The target is thioredoxin-dependent peroxiredoxin.

Target sequence: MSTFPGVGDPLPDLPLTAPDGSVVKPSDFAGRKLVVFFYPKDDTPGCTTENKDFSALAEEFAAAGTALLGVSKDPPKKHEKFIAKHGLAAPLASDAEEGGLSDALGIWTEKSMYGRTYMGMERTTYLVGADGRIAQVWNKVKVKDHAAQVLAAAQAL

Starting minibinder sequence: QKKDEEVERILRRMERIFFLFIRDFEREKELNKGNEEKLEEIEEAENYFLNFMEDLLEEFEEAVAR

Backbone model:
């Protein structure tokens, strides 16, 4: 049984895909604090609210020396449309490849609804220090007030 | 209690809606058997539906809890 990365561990340096098709890796943010928020699916109500909440605070995160990155399994072209549709300021990256970052973190997991199983993203946020190590984790996130709580933590780090 | 009856009624309706949509998706997949492009579209719509229902159930459970 393996233990997934937690507070004090490095965030795994696995590739993600930006909306334009370019590669994004956690190591691209070395020397800066980083918030990575993992969400289940573009254009669902909760994920739209979460993305808008983080975008509304983008300048405050920047003032705190903290980069933002939203991650889902949606393909890069869906991210492009989602950004344009809602005017999102937070960058997005796709974790669509098997065995990617969300798999390594243990948050791409089997879910069940009415006895029917499917794979899904656990809504999870990581605050990563400038040293590349996880400083704080929010598991099974409830969207209300979440972005503000993460900002406060980033400001205090 | 009486609040529990209302919660149960709503949950049963969500479950009925869930299975109605799942049956529609399964029917559409059968109707389009052999059409890989159409099947991918149907599977994407089903994936979206599953995530939408998850959000809805979480929101409902939060509303009921306090």

All structures and changes in binding described here are computed predictions, and none has been measured.

The first candidate, E15R+E44H+L50A+E54Q, is predicted to bind worse than the starting design, which remains the parent. It cannot be placed reliably on the target, so only the old contacts are informative. On the binder's second helix, E44 forms salt bridges with target K41 and K78, E54 pairs with target K111, and L50 rests against target Y118; on the first helix, E15 lies against target Y114. Removing acids that face lysines while shortening a hydrophobic side chain is a plausible cost.

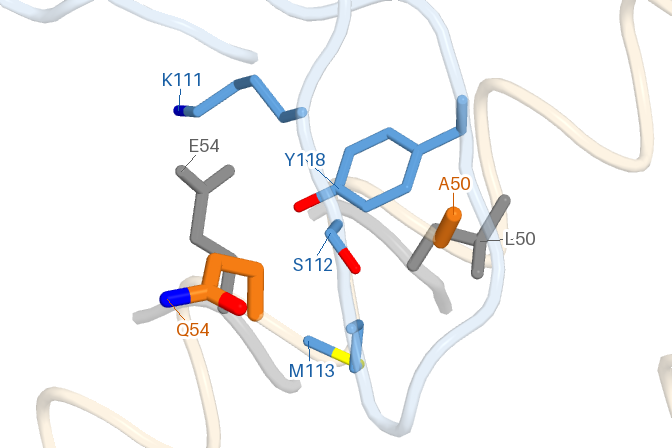
E54Q and L50A near target K111, M113 and Y118, with old side chains in gray, new ones in orange and target residues in blue. These views use one predicted model apiece and draw its polar contacts as dashes; the description keeps to bonds found in a majority of the models.

E15I+L57I is inferior to the parent by the score and is dropped. Both isoleucines touch target Y114, but position 57 no longer reaches target M113. Nearby, binder F18 loses target Y114 and binder M53 loses target M113. New polar contacts, from binder E58 to target K142 and binder E61 to target Y114, apparently do not make up for the looser hydrophobic packing.

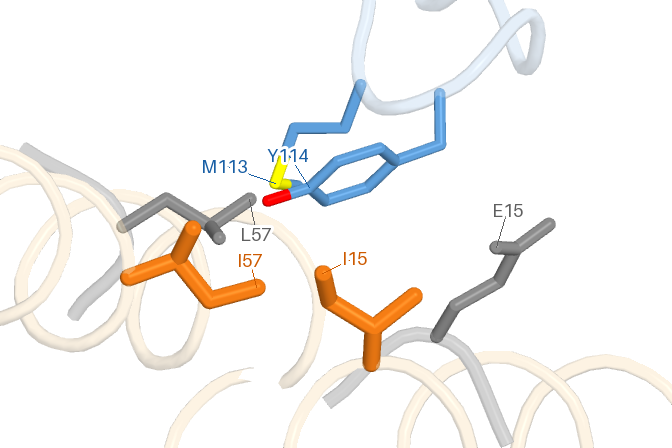
L57I and E15I beside target M113 and Y114.

With E15D+N47D+Y48F+F52W, predicted binding is worse, and the parent stands. In the parent, binder N47 hydrogen-bonds to target K41, Y48 lies along target K41, D43 and T44 and bonds to the D43 backbone, and F52 covers target P45. These mutations alter neighboring contacts with one target loop and the start of the helix after it. The candidate has no dependable modelled position, so the responsible change is unknown.

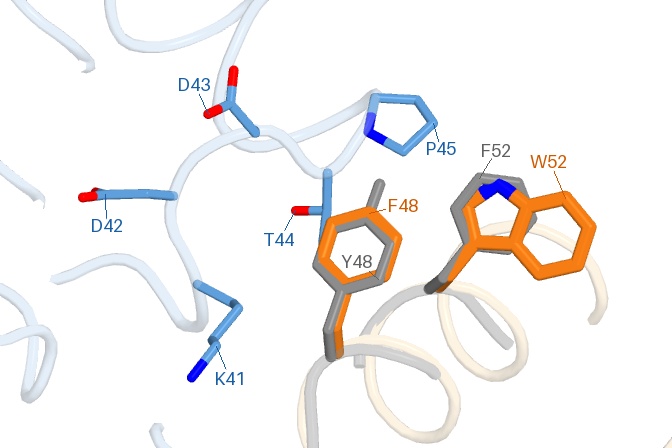
Y48F and F52W along target residues K41 to P45.

E26D+L50Y is predicted to bind better and becomes the parent. The shorter acid at binder position 26 preserves the salt bridge to target R116. Where leucine met only target Y118, tyrosine lies against both Y118 and R116 and hydrogen-bonds to the arginine. An aromatic ring with a polar tip suits such a partly hydrophobic, partly charged strand surface. This makes L50Y the likelier contributor, although it is not tested alone.

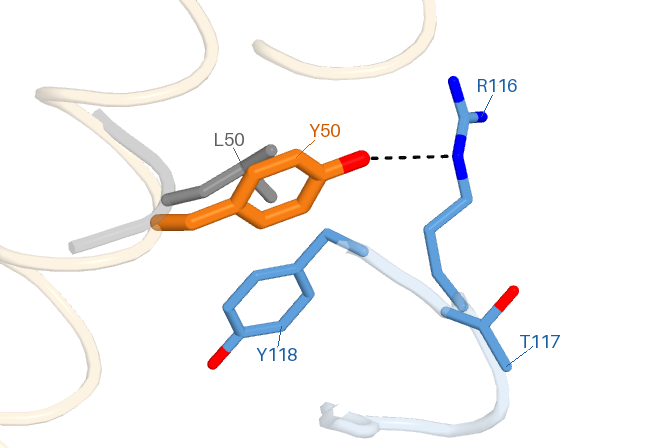
L50Y beside target R116, T117 and Y118.

The score also favors E15K+N47S+N51A, and all three mutations are carried forward. Binder K15 still touches target Y114, S47 keeps the hydrogen bond to target K41 with less packing, and A51 stays in contact with that lysine. Binder E54 now hydrogen-bonds to target Y118 and nestles against it and M113, while binder L57 loses target Y114. Smaller side chains at 47 and 51 may let the second helix settle more favorably.

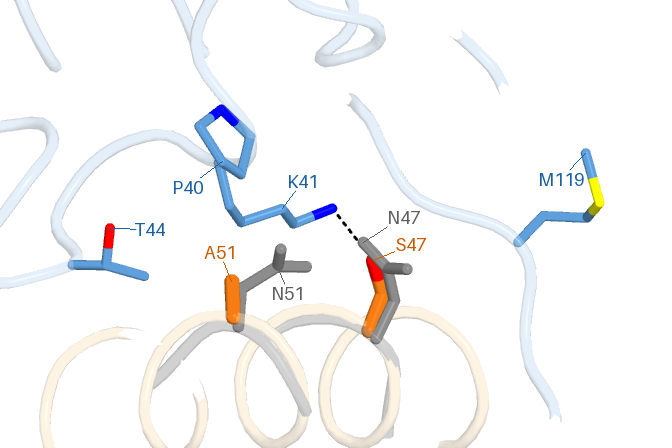
N51A and N47S near target P40, K41, T44 and M119.

K15L+D55F is predicted to bind worse and is not kept. Leucine at 15 touches target Y114 much as lysine does, so the visible difference lies at 55. There the binder's aspartate hydrogen-bonds to target T44 and the G46 backbone and forms a salt bridge with target R123. Phenylalanine offers only nonpolar contact with target P45 and G46. A site lined with hydrogen-bond donors and a positive charge appears better served by a carboxylate.

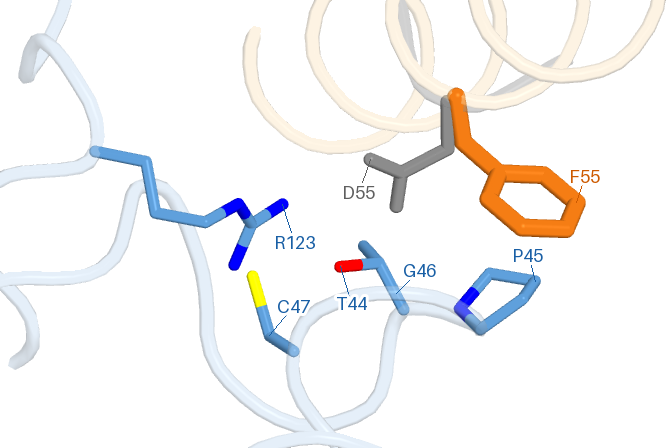
D55F near target T44, P45, G46, C47 and R123.

E44D+E46Y+L57F+R66E likewise scores below the parent and is discarded. Binder D44 retains the salt bridges to target K41 and K78, though not the glutamate's packing against K78. Y46 merely grazes target R116, where glutamate formed a salt bridge. F57 adds contact with target Y114, binder E54 loses target M113, and position 66 stays clear of the target. The missing charge pair with R116 is a reasonable suspect among these changes.

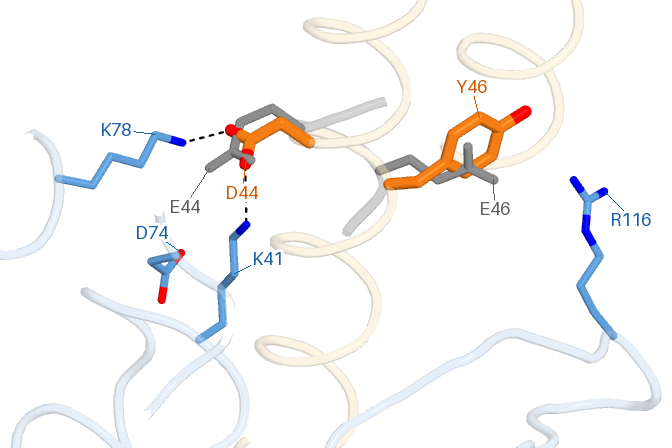
E44D and E46Y with target K41, D74, K78 and R116.

For F52L+E54S+L57F, the prediction is much worse binding, and the parent is retained. No trustworthy arrangement of the complex emerges. In the parent, binder F52 covers target P45, L57 touches target M113, and E54 engages target K111, M113 and Y118 through a salt bridge, packing and a hydrogen bond. Serine is too short and lacks the charge to reproduce that role, and leucine gives up the flat ring facing the proline. Either loss could matter.

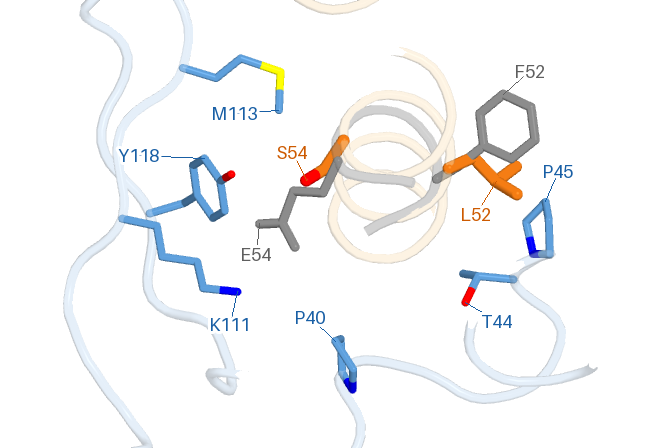
E54S and F52L, laid onto the parent's pose, near target P40, T44, P45, K111, M113 and Y118.

K15I+F19I+Y50Q is far inferior by the score and is set aside. Binder I15 still meets target Y114, and L57 regains it, but I19 falls short of the ring that F19 touched. Q50 stays against target Y118 while losing the tyrosine's hydrogen bond and packing with target R116. The result suggests that the reach and broad faces of the aromatic residues at 19 and 50 are useful, without separating their contributions.

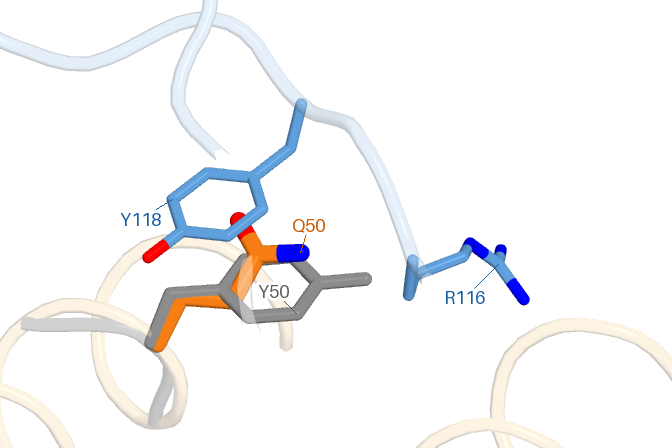
Y50Q beside target R116 and Y118.

L11I+M53R+E54W+E62D is predicted to bind much worse, leaving the parent in place. Its position on the target is uncertain. Binder L11 and E62 had only marginal contacts, with target Y114 and K142 respectively, whereas M53 and E54 both lay against target M113. Arginine brings a charge to that hydrophobic contact, and tryptophan replaces the partner of target K111 with a bulky neutral ring. These central mutations are the more probable causes.

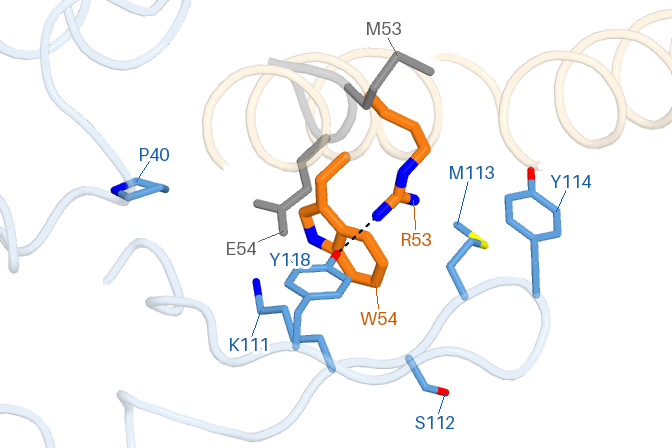
E54W and M53R near target P40, K111, S112, M113, Y114 and Y118.

L57I+E62Y leaves predicted binding essentially unchanged and is not adopted. Binder I57 touches both target M113 and Y114, whereas leucine touched only M113. Y62 trades a faint contact with target K142 for one with target K144. The added contacts bring no evident benefit. Isoleucine keeps M113 here but lost it in the earlier E15I+L57I candidate, so its fit seems to depend on the surrounding sequence.

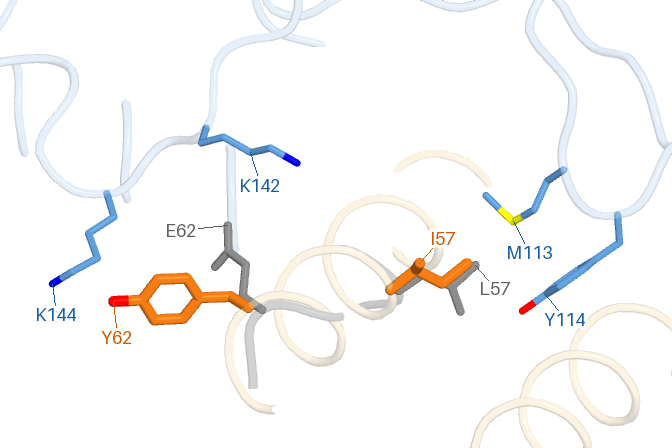
L57I and E62Y with target M113, Y114, K142 and K144.

I10T+Y48F+L57I+R66Q is superior by the score and becomes the new parent. Binder F48 lies along target K41, D43 and T44 as tyrosine did, without the hydrogen bond to the D43 backbone, so the hydroxyl appears dispensable. I57 again spans target M113 and Y114. T10 is away from the target, and Q66 just brushes target K144. The contacts do not clearly explain the gain, particularly as L57I has just appeared in a neutral candidate.

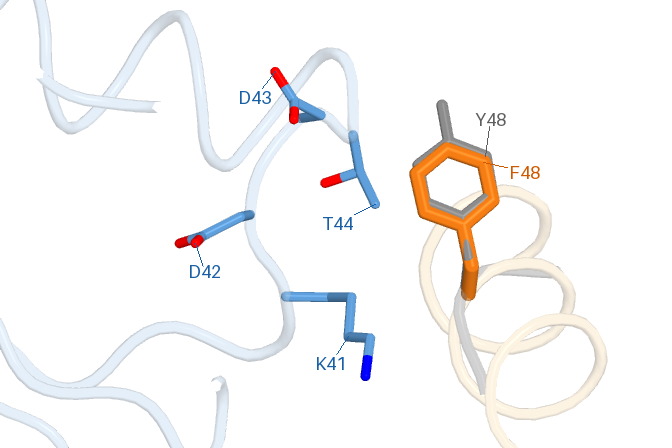
Y48F along target K41, D42, D43 and T44.

D4E+E62Y is predicted to bind about as well as the parent, which is kept. Binder position 4 makes no lasting contact with either acid. Y62 once more leaves the fringe of target K142 to lie against K144. A second neutral result with this tyrosine suggests that the extra contact at the edge of the interface is worth little.

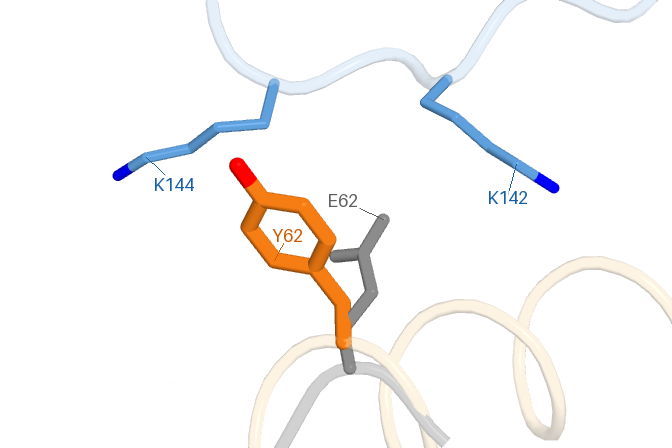
E62Y beside target K142 and K144.

The score is also about level for L11E+N35S, and neither mutation is retained. Binder position 11 only skims target Y114, whether as leucine or glutamate, and loop position 35 is out of contact. Binder Y50 loses its packing against target R116 with no apparent penalty, which suggests that this part of its interaction can vary.

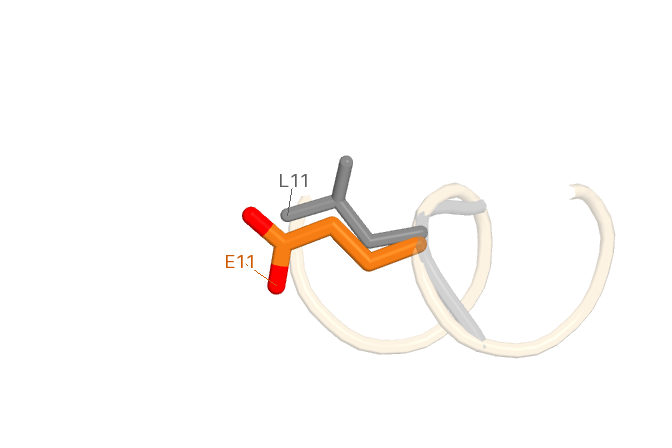
L11E, with no target residue close enough to be drawn.

F18Q+F52I+E58D is predicted to bind far worse and is rejected. Binder F18 spans target M113, Y114 and R116; glutamine keeps the first two and bonds to the M113 backbone, but misses R116. I52 touches target T44 instead of P45, and D58 holds the salt bridge to target K142 with less packing. In addition, binder F19 loses target Y114, and Y50 shifts toward target M113, giving up both its hydrogen bond and its packing with R116. The phenylalanines may therefore help to position their neighbors as well as touch the target themselves.

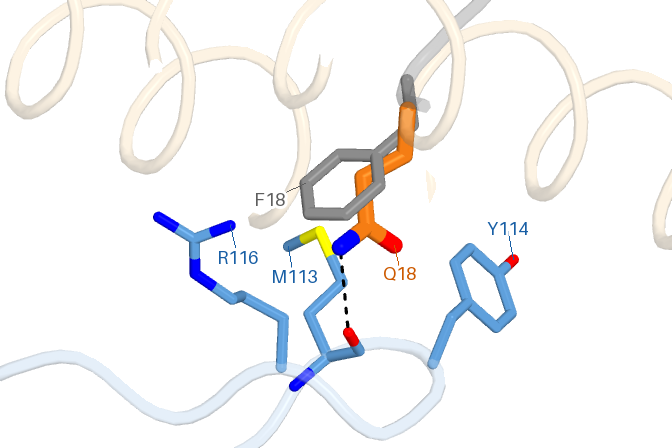
F18Q near target M113, Y114 and R116.

M14L+I22M comes out inferior by the score, so the parent is unchanged. Binder position 14 remains at the margin of target Y114, and M22 touches target R116 as isoleucine did. Binder Y50 loses its packing against R116, but the same loss was tolerated with L11E+N35S. The contacts thus offer no clear explanation.

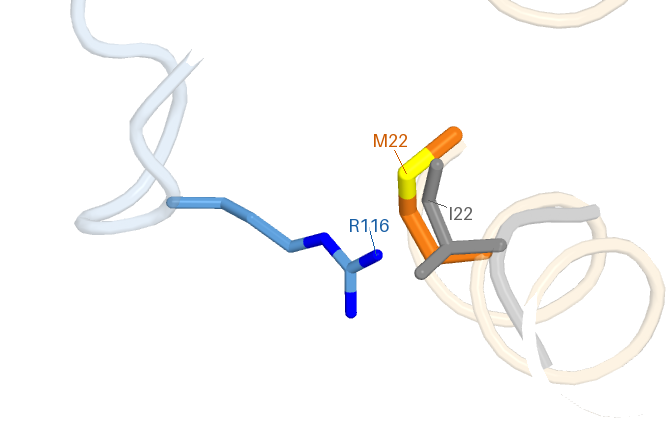
I22M beside target R116.

K2L+M14L+E28L is predicted to bind worse and is not carried forward. Binder positions 2 and 28 are away from the target before and after mutation, and L14 scarcely reaches target Y114. An effect within the binder is possible, since leucines replace charged residues. M14L is shared with the preceding candidate and may itself be unfavorable, but it is never isolated.

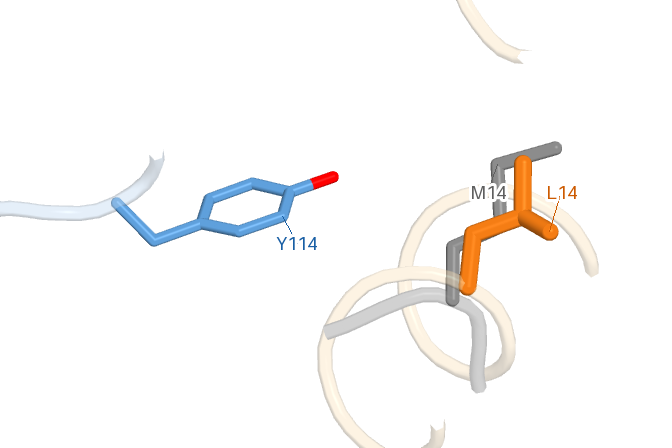
M14L near target Y114.

The best design overall carries I10T+E15K+E26D+N47S+Y48F+L50Y+N51A+L57I+R66Q. It has a confidently modelled interface and is predicted to bind far better than the starting design.

Final sequence: QKKDEEVERTLRRMKRIFFLFIRDFDREKELNKGNEEKLEEIEEAESFFYAFMEDLIEEFEEAVAQ

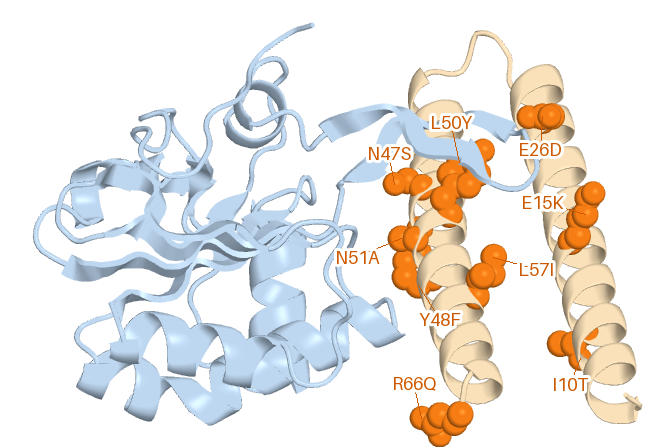
The final complex, with the target in pale blue, the binder in pale orange and side chains that differ from the start as orange spheres.

The predictions favor a binder that combines hydrophobic packing with well-placed acids. Target M113, Y114, R116 and Y118 are covered by aromatic residues at binder positions 18, 19 and 50, supported by I22, M53 and I57, with tyrosine at 50 also hydrogen-bonding to R116. Along target K41 to P45, the favored pattern is phenylalanine at 48 and 52 beside small residues at 47 and 51. Binder acids meet the surrounding positive charges: D26 and E46 pair with target R116, E44 with K41 and K78, E54 with K111, D55 with R123, and E58 with K142. Binder E54 and D55 also accept hydrogen bonds, from target Y118 and from T44 and G46 respectively.

The predictions disfavor candidates that remove the acids at binder positions 44, 46, 54 or 55, replace the rings at 18, 19, 50 or 52 with nonaromatic side chains, or put a charge at 53. Changes at peripheral positions 4, 11, 35 and 62 make little computed difference. Because every candidate combines mutations, these preferences are inferences from the pattern of results and contacts.